Client: My target is steroid delta-isomerase from Actinomycetota: MVASNEDIRTTVQRYLDLVAGGTAAEIVALYAPDAKLEDPVGSDVLVGHDAIRAFYESFEALKKKTNLVTLRTCAGHAAFHFEIVTEAGDMKYRMAPLEVMTFGDDGLITSMRAFWSDQDLVVEA

My starting binder is a nanobody: EVQLVESGGGLVQAGGSLRLSCVASGITATGLNVAWYRQPPGNERDWVATILHRITTEADSVKGRFTVSRDNAKNTLYLQMNSLEPEDTATYYCWDLNNKIWGQGTLVTVSS

Here is the predicted structure of the unmutated complex.
Amino acid sequence: MVASNEDIRTTVQRYLDLVAGGTAAEIVALYAPDAKLEDPVGSDVLVGHDAIRAFYESFEALKKKTNLVTLRTCAGHAAFHFEIVTEAGDMKYRMAPLEVMTFGDDGLITSMRAFWSDQDLVVEA
Amino acid sequence: EVQLVESGGGLVQAGGSLRLSCVASGITATGLNVAWYRQPPGNERDWVATILHRITTEADSVKGRFTVSRDNAKNTLYLQMNSLEPEDTATYYCWDLNNKIWGQGTLVTVSS
């Protein structure tokens, strides 16, 4: 039994809300214990809660805003485009990644792959 | 108490290189996001470079010459400065983006 499209949509929105204002522990709770994270695609694949938690801890304290632009769900998958703005010092760092997630029957994220490169980063004063 | 201490400044001839260090105490460098700023004599602080998460970015004036990096084992952030020019003369500061703390600064003087 695959997770429903409605449940996946709810989880993606919650994920983005937590990336913006939540803790790394809260974000990791959305992931399956053996989940894989590749952010961006082409970097080392992070496996399991410890590695995934460390990834999100690295920017947890920074002020961030997220905005979901487009989301598609089907067959236990989500593909979405969102904007994230990180405010740090007197600079803003804007990125608009594409991400693909897969979900287990329990509704937990089993994999996340993010598509972006350094060319996609916009630095503003 | 969280503190950042810069070091590695000094006098260098144009075309030379220096590596500045920013040592953090009271926190770990793991997950530490840092911007480097510089203040030329009699001028305002200007942004130089940032290491944010996995990404580094540099101001156009130093792009290709300066590189930021992190050594978690030494709890230290670095600014590697190559192909130095007299216009790079300034006091260099590290800024902890997470805790919003400045270091004390280290002076770099580039002579012709």
């Amino acid at each position: 039994m695959v997770a429903s499209n409605e449940d996946i949509r709810t989880t993606v929105q919650r994920y983005l809300d937590l990336v913006a204002g939540g803790t790394a522990a809260e974000i990791v709770a959305l992931y399956a214990p053996d989940a894989k994270l590749e952010d961006p695609v082409g970097s080392d694949v992070l496996v399991g809660h410890d590695a995934i938690r460390a990834f999100y801890e690295s920017f947890e304290a920074l002020k961030k805003k997220t905005n979901l632009v487009t989301l598609r769900t089907c067959a236990g998958h989500a593909a979405f485009h969102f904007e994230i703005v990180t405010e740090a010092g007197d600079m803003k760092y804007r990125m608009a990644p594409l991400e693909v997630m897969t979900f287990g029957d329990d509704g937990l994220i089993t994999s996340m792959r993010a598509f972006w490169s350094d060319q996609d980063l916009v630095v503003e004063a | 108490e969280v503190q950042l201490v810069e070091s590695g400044g000094g006098l260098v001839q144009a075309g030379g290189s220096l590596r500045l260090s920013c040592v953090a105490s009271g926190i770990t460098a793991t997950g530490l996001n840092v911007a480097w700023y510089r203040q030329p004599p009699g001028n305002e602080r200007d942004w130089v470079a940032t290491i944010l998460h996995r990404i580094t970015t540099e101001a156009d004036s130093v792009k290709g010459r300066f590189t930021v990096s992190r050594d978690n084992a030494k709890n230290t952030l670095y600014l590697q400065m190559n192909s130095l020019e007299p216009e790079d003369t300034a006091t260099y500061y590290c800024w902890d983006l997470n805790n919003k703390i400045w270091g004390q600064g280290t002076l770099v003087t580039v002579s012709s």

Where does it sit?

Consultant: It spans the target's helical S58 and F59 and the strand residues T86, A88, M91, Y93 and V123, mainly using CDR2, with help from CDR1, CDR3 and the framework. Numbering is sequential along each chain, not by an antibody scheme. All structures and outcomes here are computed, not measured. Each round is compared with the reference, the best design so far.

Client: The binder's L52, in CDR2, rests against the target's T86 and Y93. Does L52S compromise recognition?

Consultant: Yes, predicted recognition suffers badly, and no reliable pose emerges. Serine is probably too small and polar to replace leucine's nonpolar packing.

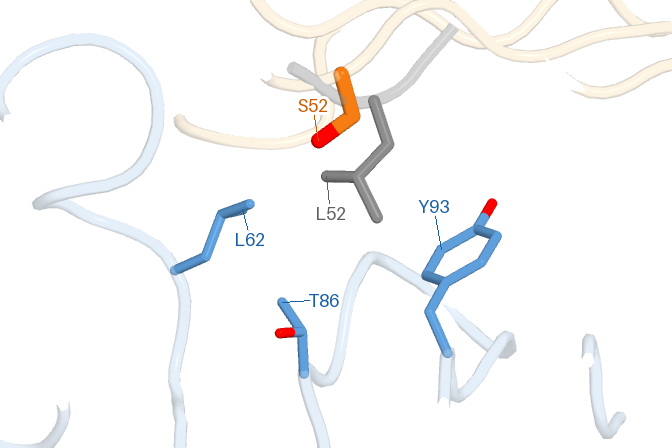
L52S near the target's L62, T86 and Y93, with the old side chain gray, the new one orange and target residues blue. These views use one predicted model apiece and draw its polar contacts as dashes; the description keeps to bonds found in a majority of the models.

Client: H53 in CDR2 touches the target's F55 and F59 and hydrogen-bonds to S58. Can I order H53W without worrying about losing binding?

Consultant: Yes, binding is predicted to hold steady. Tryptophan keeps both phenylalanine contacts but drops the hydrogen bond, which therefore seems dispensable. With no gain, the reference stays.

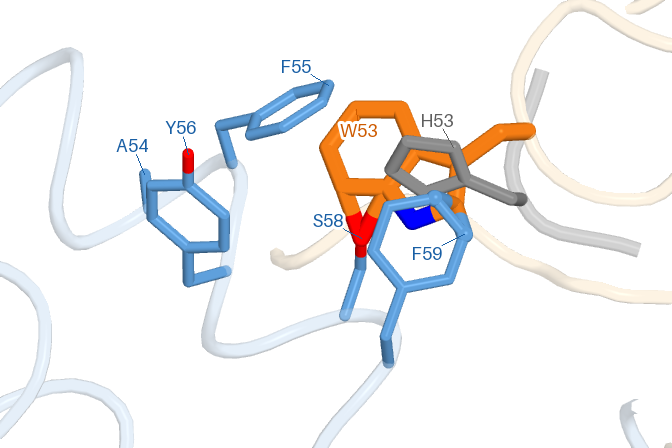
H53W with the target's F55, S58 and F59.

Client: T50 in CDR2 both touches and hydrogen-bonds to the target's Y93. If T50V were the only difference from the reference, would binding remain the same?

Consultant: Yes, about the same in the model. Valine still meets Y93, though that hydrogen bond goes, as does the one from the binder's H53 to S58. Threonine's branched shape may matter more than its hydroxyl. T50 stays.

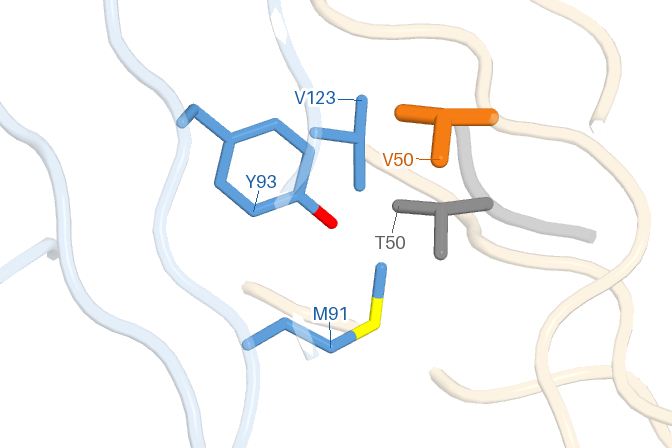
T50V with the target's M91, Y93 and V123.

Client: L52 lies on the target's T86 and Y93, and L97 in CDR3 on A88. Quick check on L52M with L97Y: gain, loss, or wash?

Consultant: A predicted loss, with no dependable pose. Flexible methionine may fit less snugly, or tyrosine may be awkward beside A88, but their effects can't be separated.

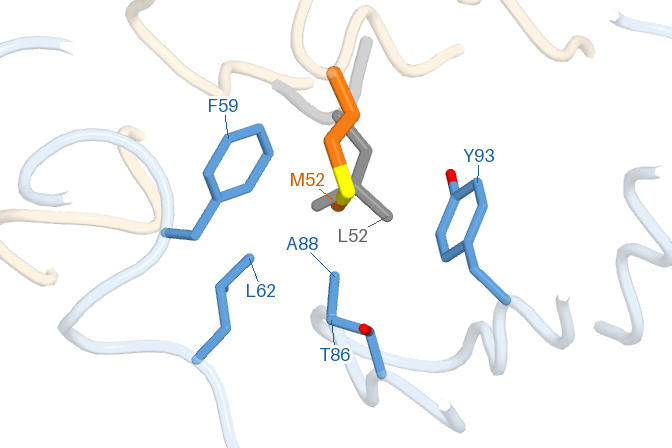
L52M with the target's F59, L62, T86, A88 and Y93.

Client: G31 in CDR1 only grazes the target's S58. Does G31V compromise recognition?

Consultant: No, predicted recognition is essentially unaffected. Valine now leans on S58, but covering a small polar residue probably offers little. Glycine stays.

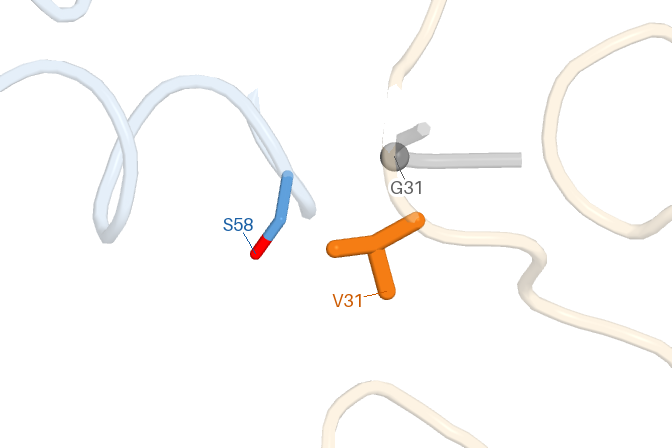
G31V with the target's S58.

Client: L52 contacts the target's T86 and Y93, while N98 in CDR3 brushes A61 and L62. Can I safely order L52Y with N98D?

Consultant: No, predicted binding drops sharply, and the binder has no convincing placement. Tyrosine may crowd leucine's space, and aspartate brings charge near nonpolar residues. Either could be responsible.

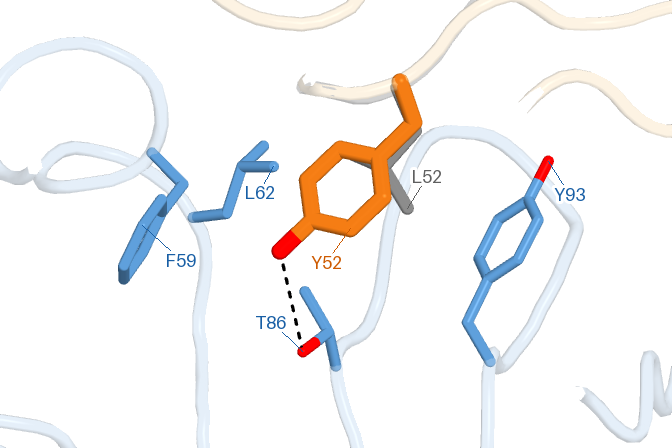
L52Y with the target's F59, L62, T86 and Y93.

Client: N33 in CDR1 hydrogen-bonds to the backbone of the target's S58. With N33D alone, would binding remain the same?

Consultant: No, it is expected to decrease, and the pose becomes uncertain. Asparagine can donate a hydrogen bond to a backbone carbonyl, whereas charged aspartate cannot, which may explain the loss.

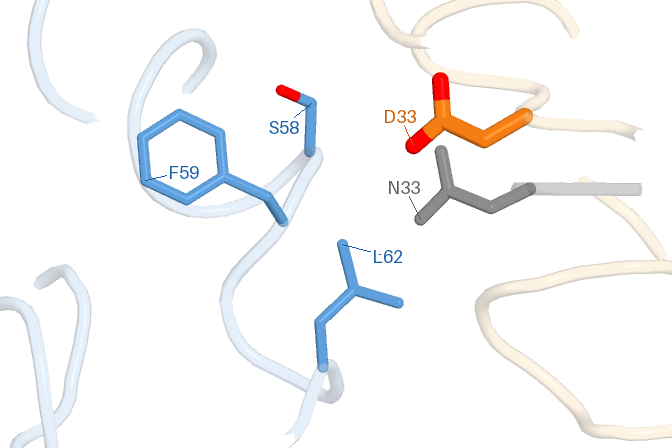
N33D with the target's S58, F59 and L62.

Client: Back to L52, on the target's T86 and Y93, and L97, on A88. L52I with L97F: gain, loss, or wash?

Consultant: A wash in the predictions. I52 meets L62, A88 and Y93, and F97 covers A88 and G89. The binder's T57 gains a hydrogen bond to Y93, while T50 loses its hold on Y93 and Y37 its bond to the target's D90. Keeping both side chains hydrophobic seems to permit a comparable fit. Neither substitution is kept.

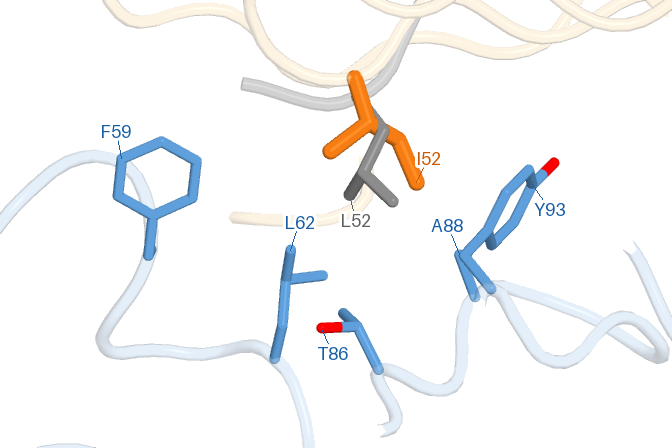
L52I with the target's F59, L62, T86, A88 and Y93.

Client: H53 has the target's F55 and F59 against it, plus its bond to S58. Does H53N compromise recognition?

Consultant: No, modelled recognition is about level. Asparagine touches both phenylalanines without bonding to S58, so a ring seems unnecessary here. The reference is unchanged.

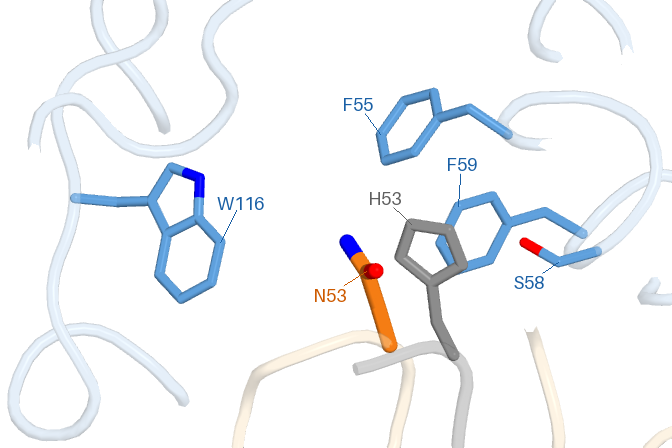
H53N with the target's F55, S58, F59 and W116.

Client: L97 sits against the target's A88. Can I order L97R without risking binding?

Consultant: No, the model predicts a steep drop and settles on no trustworthy pose. Arginine probably forces a long, charged side chain onto a nonpolar patch that cannot compensate for its lost water.

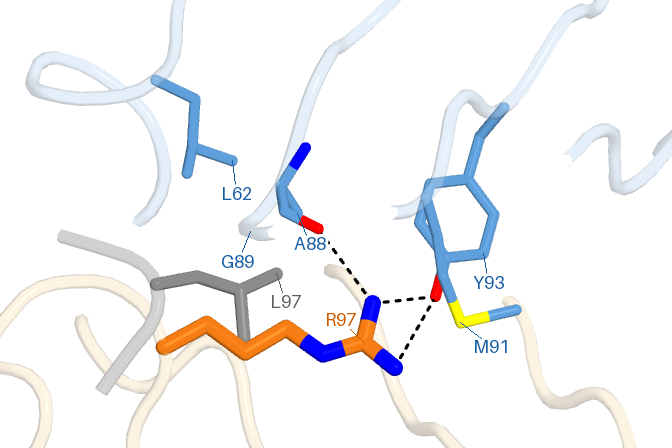
L97R with the target's L62, A88, G89, M91 and Y93.

Client: G31 scarcely reaches the target's S58. With only G31S, would binding remain the same?

Consultant: Yes, it should be much the same in the model. Serine makes no lasting target contact. Taken with valine, this suggests a tolerant edge position, and glycine remains.

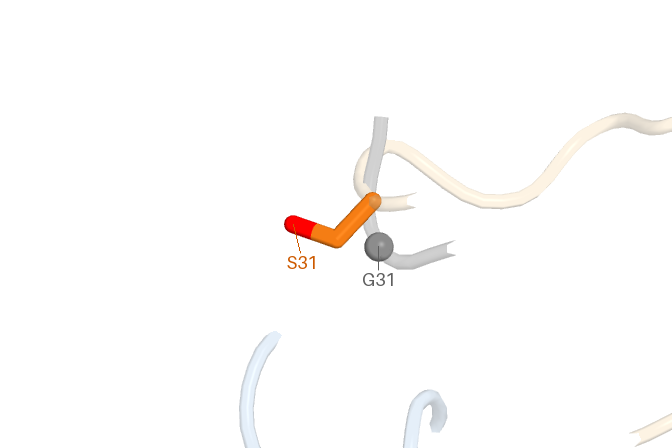
G31S, shown with the old binder laid onto the new pose and no target residue close enough to draw.

Client: Again L52, against the target's T86 and Y93. L52H: gain, loss, or wash?

Consultant: A large predicted loss, without a credible pose. Histidine's flat, polar ring is probably a poor substitute for a branched hydrocarbon.

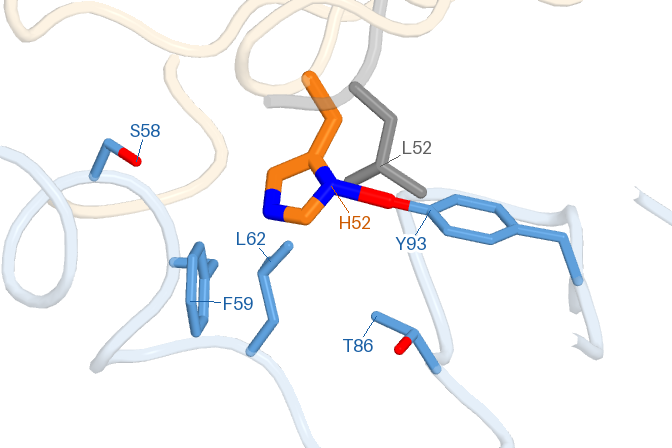
L52H with the target's S58, F59, L62, T86 and Y93.

Client: T57 in CDR2 presses on the target's L121 and V123. Does T57A compromise recognition?

Consultant: No, predicted recognition improves, and T57A joins the reference. Alanine only skims those residues, so added contact isn't the explanation. Removing a hydroxyl and some bulk from beside two hydrophobic side chains may let the loop settle.

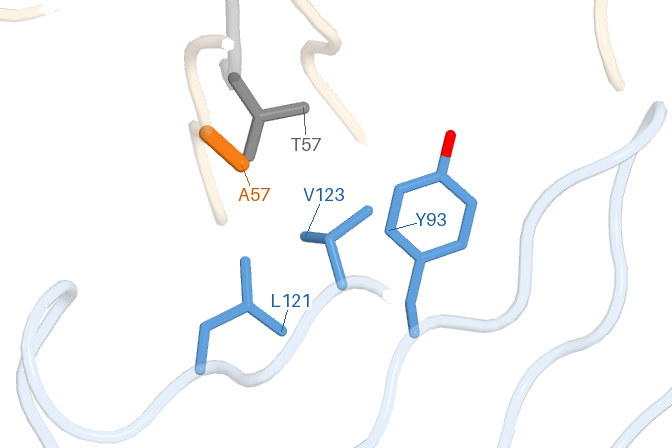
T57A with the target's Y93, L121 and V123.

Client: In this reference, L52 touches the target's L62, T86 and Y93. Can I order L52N without losing binding?

Consultant: No, binding is predicted to fall heavily, leaving the pose unresolved. Asparagine is close to leucine in size, which points to polarity as the problem.

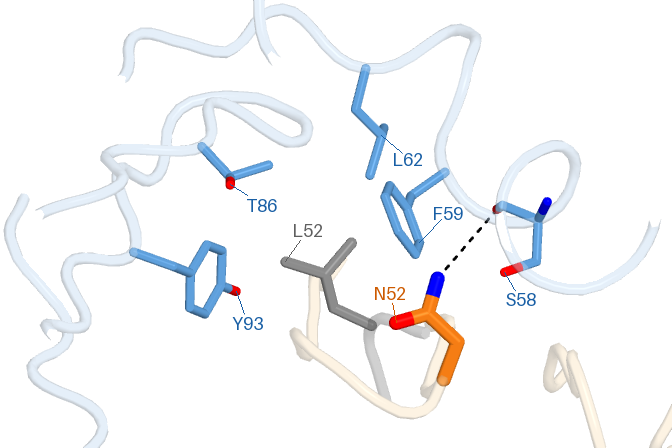
L52N with the target's S58, F59, L62, T86 and Y93.

Client: A57 skims the target's L121 and V123, and N98 lightly touches S58, A61 and L62. With A57D and N98K together, would binding remain the same?

Consultant: No, it is expected to decrease, and no firm pose is found. Both substitutions put charge near hydrophobic residues, a plausible cost, though neither can be singled out.

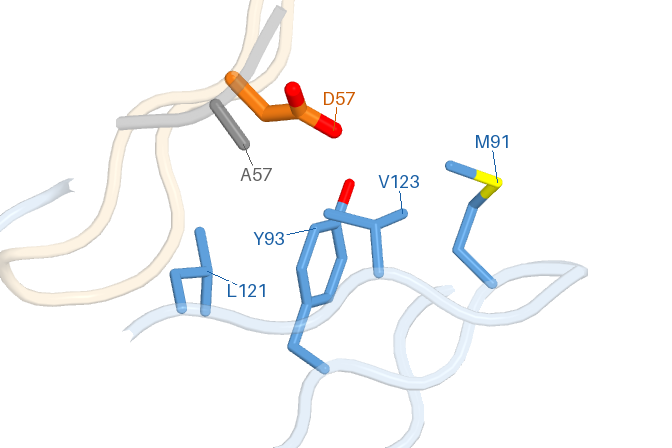
A57D with the target's M91, Y93, L121 and V123.

Client: H53 contacts the target's F55, F59 and S58, while K100 in CDR3 has no stable contact. H53G with K100E: gain, loss, or wash?

Consultant: A predicted gain, and both enter the reference. G53 only brushes F59, and E100 still has no steady partner. However, the binder's L52 now reaches F59, its R54 moves from F55 to S43, and its N98 hydrogen-bonds to the S58 backbone. Glycine may free CDR2 to reseat, but the charge reversal could also contribute.

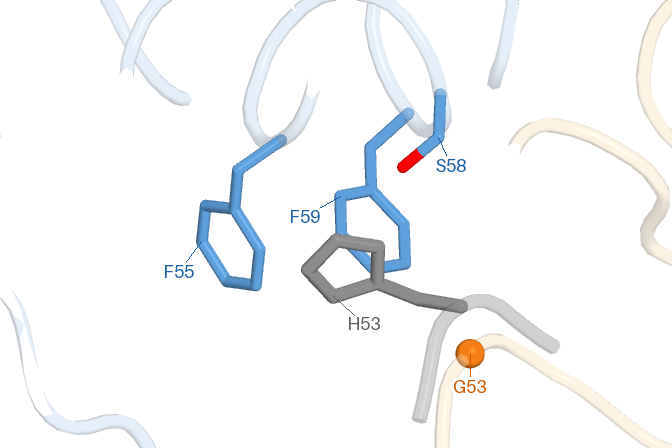
H53G with the target's F55, S58 and F59.

Client: I55 in CDR2 lies against the target's M95, W116 and L121. Does I55A compromise recognition?

Consultant: No, predicted recognition improves greatly, and I55A is carried forward. Alanine keeps only W116, while the binder's A57 now rests on L121. Isoleucine's bulk may have held the loop away from a closer fit.

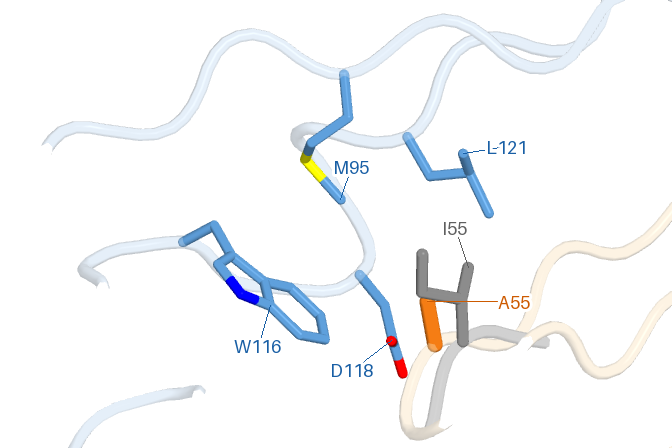
I55A with the target's M95, W116, D118 and L121.

Client: Which design is best overall?

Consultant: The one combining H53G, I55A, T57A and K100E. It has a confidently modelled interface and is predicted to bind far better than the start: EVQLVESGGGLVQAGGSLRLSCVASGITATGLNVAWYRQPPGNERDWVATILGRATAEADSVKGRFTVSRDNAKNTLYLQMNSLEPEDTATYYCWDLNNEIWGQGTLVTVSS

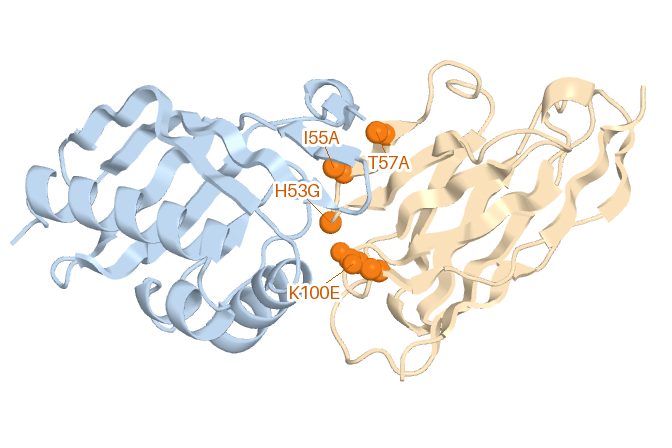
The whole final complex, with the target pale blue, the binder pale orange and side chains that differ from the start as orange spheres.

Client: So what does this target want from a binder?

Consultant: The predictions favor a hydrophobic center. Binder position 52 wants a branched nonpolar side chain, with leucine meeting the target's F59, T86 and Y93. The binder's L97 covers A88 and Y93, and its T50 also meets Y93, where valine serves about as well. Its W47 lies on M91 and V123 and its W95 on A88 and G89, though neither tryptophan is tested.

Around that center, the predictions favor a slim CDR2: alanine at 55 against the target's W116, alanine at 57 against L121, and glycine at 53, whose benefit is seen only alongside E100. Polar contacts complete the modelled interface. The binder's N33 and N98 hydrogen-bond to the target's S58 backbone. Its R54 bonds to S43 and the D39 backbone while touching P40 and W116, and its T56 bonds to D118; those two binder positions are also untested.

The predictions argue against polar side chains at 52, arginine at 97, aspartate at 33 and restoring bulk at 55 or 57. Charges at 57 and 98 are suspect, but appear only in paired substitutions, and changes at 31 offer little.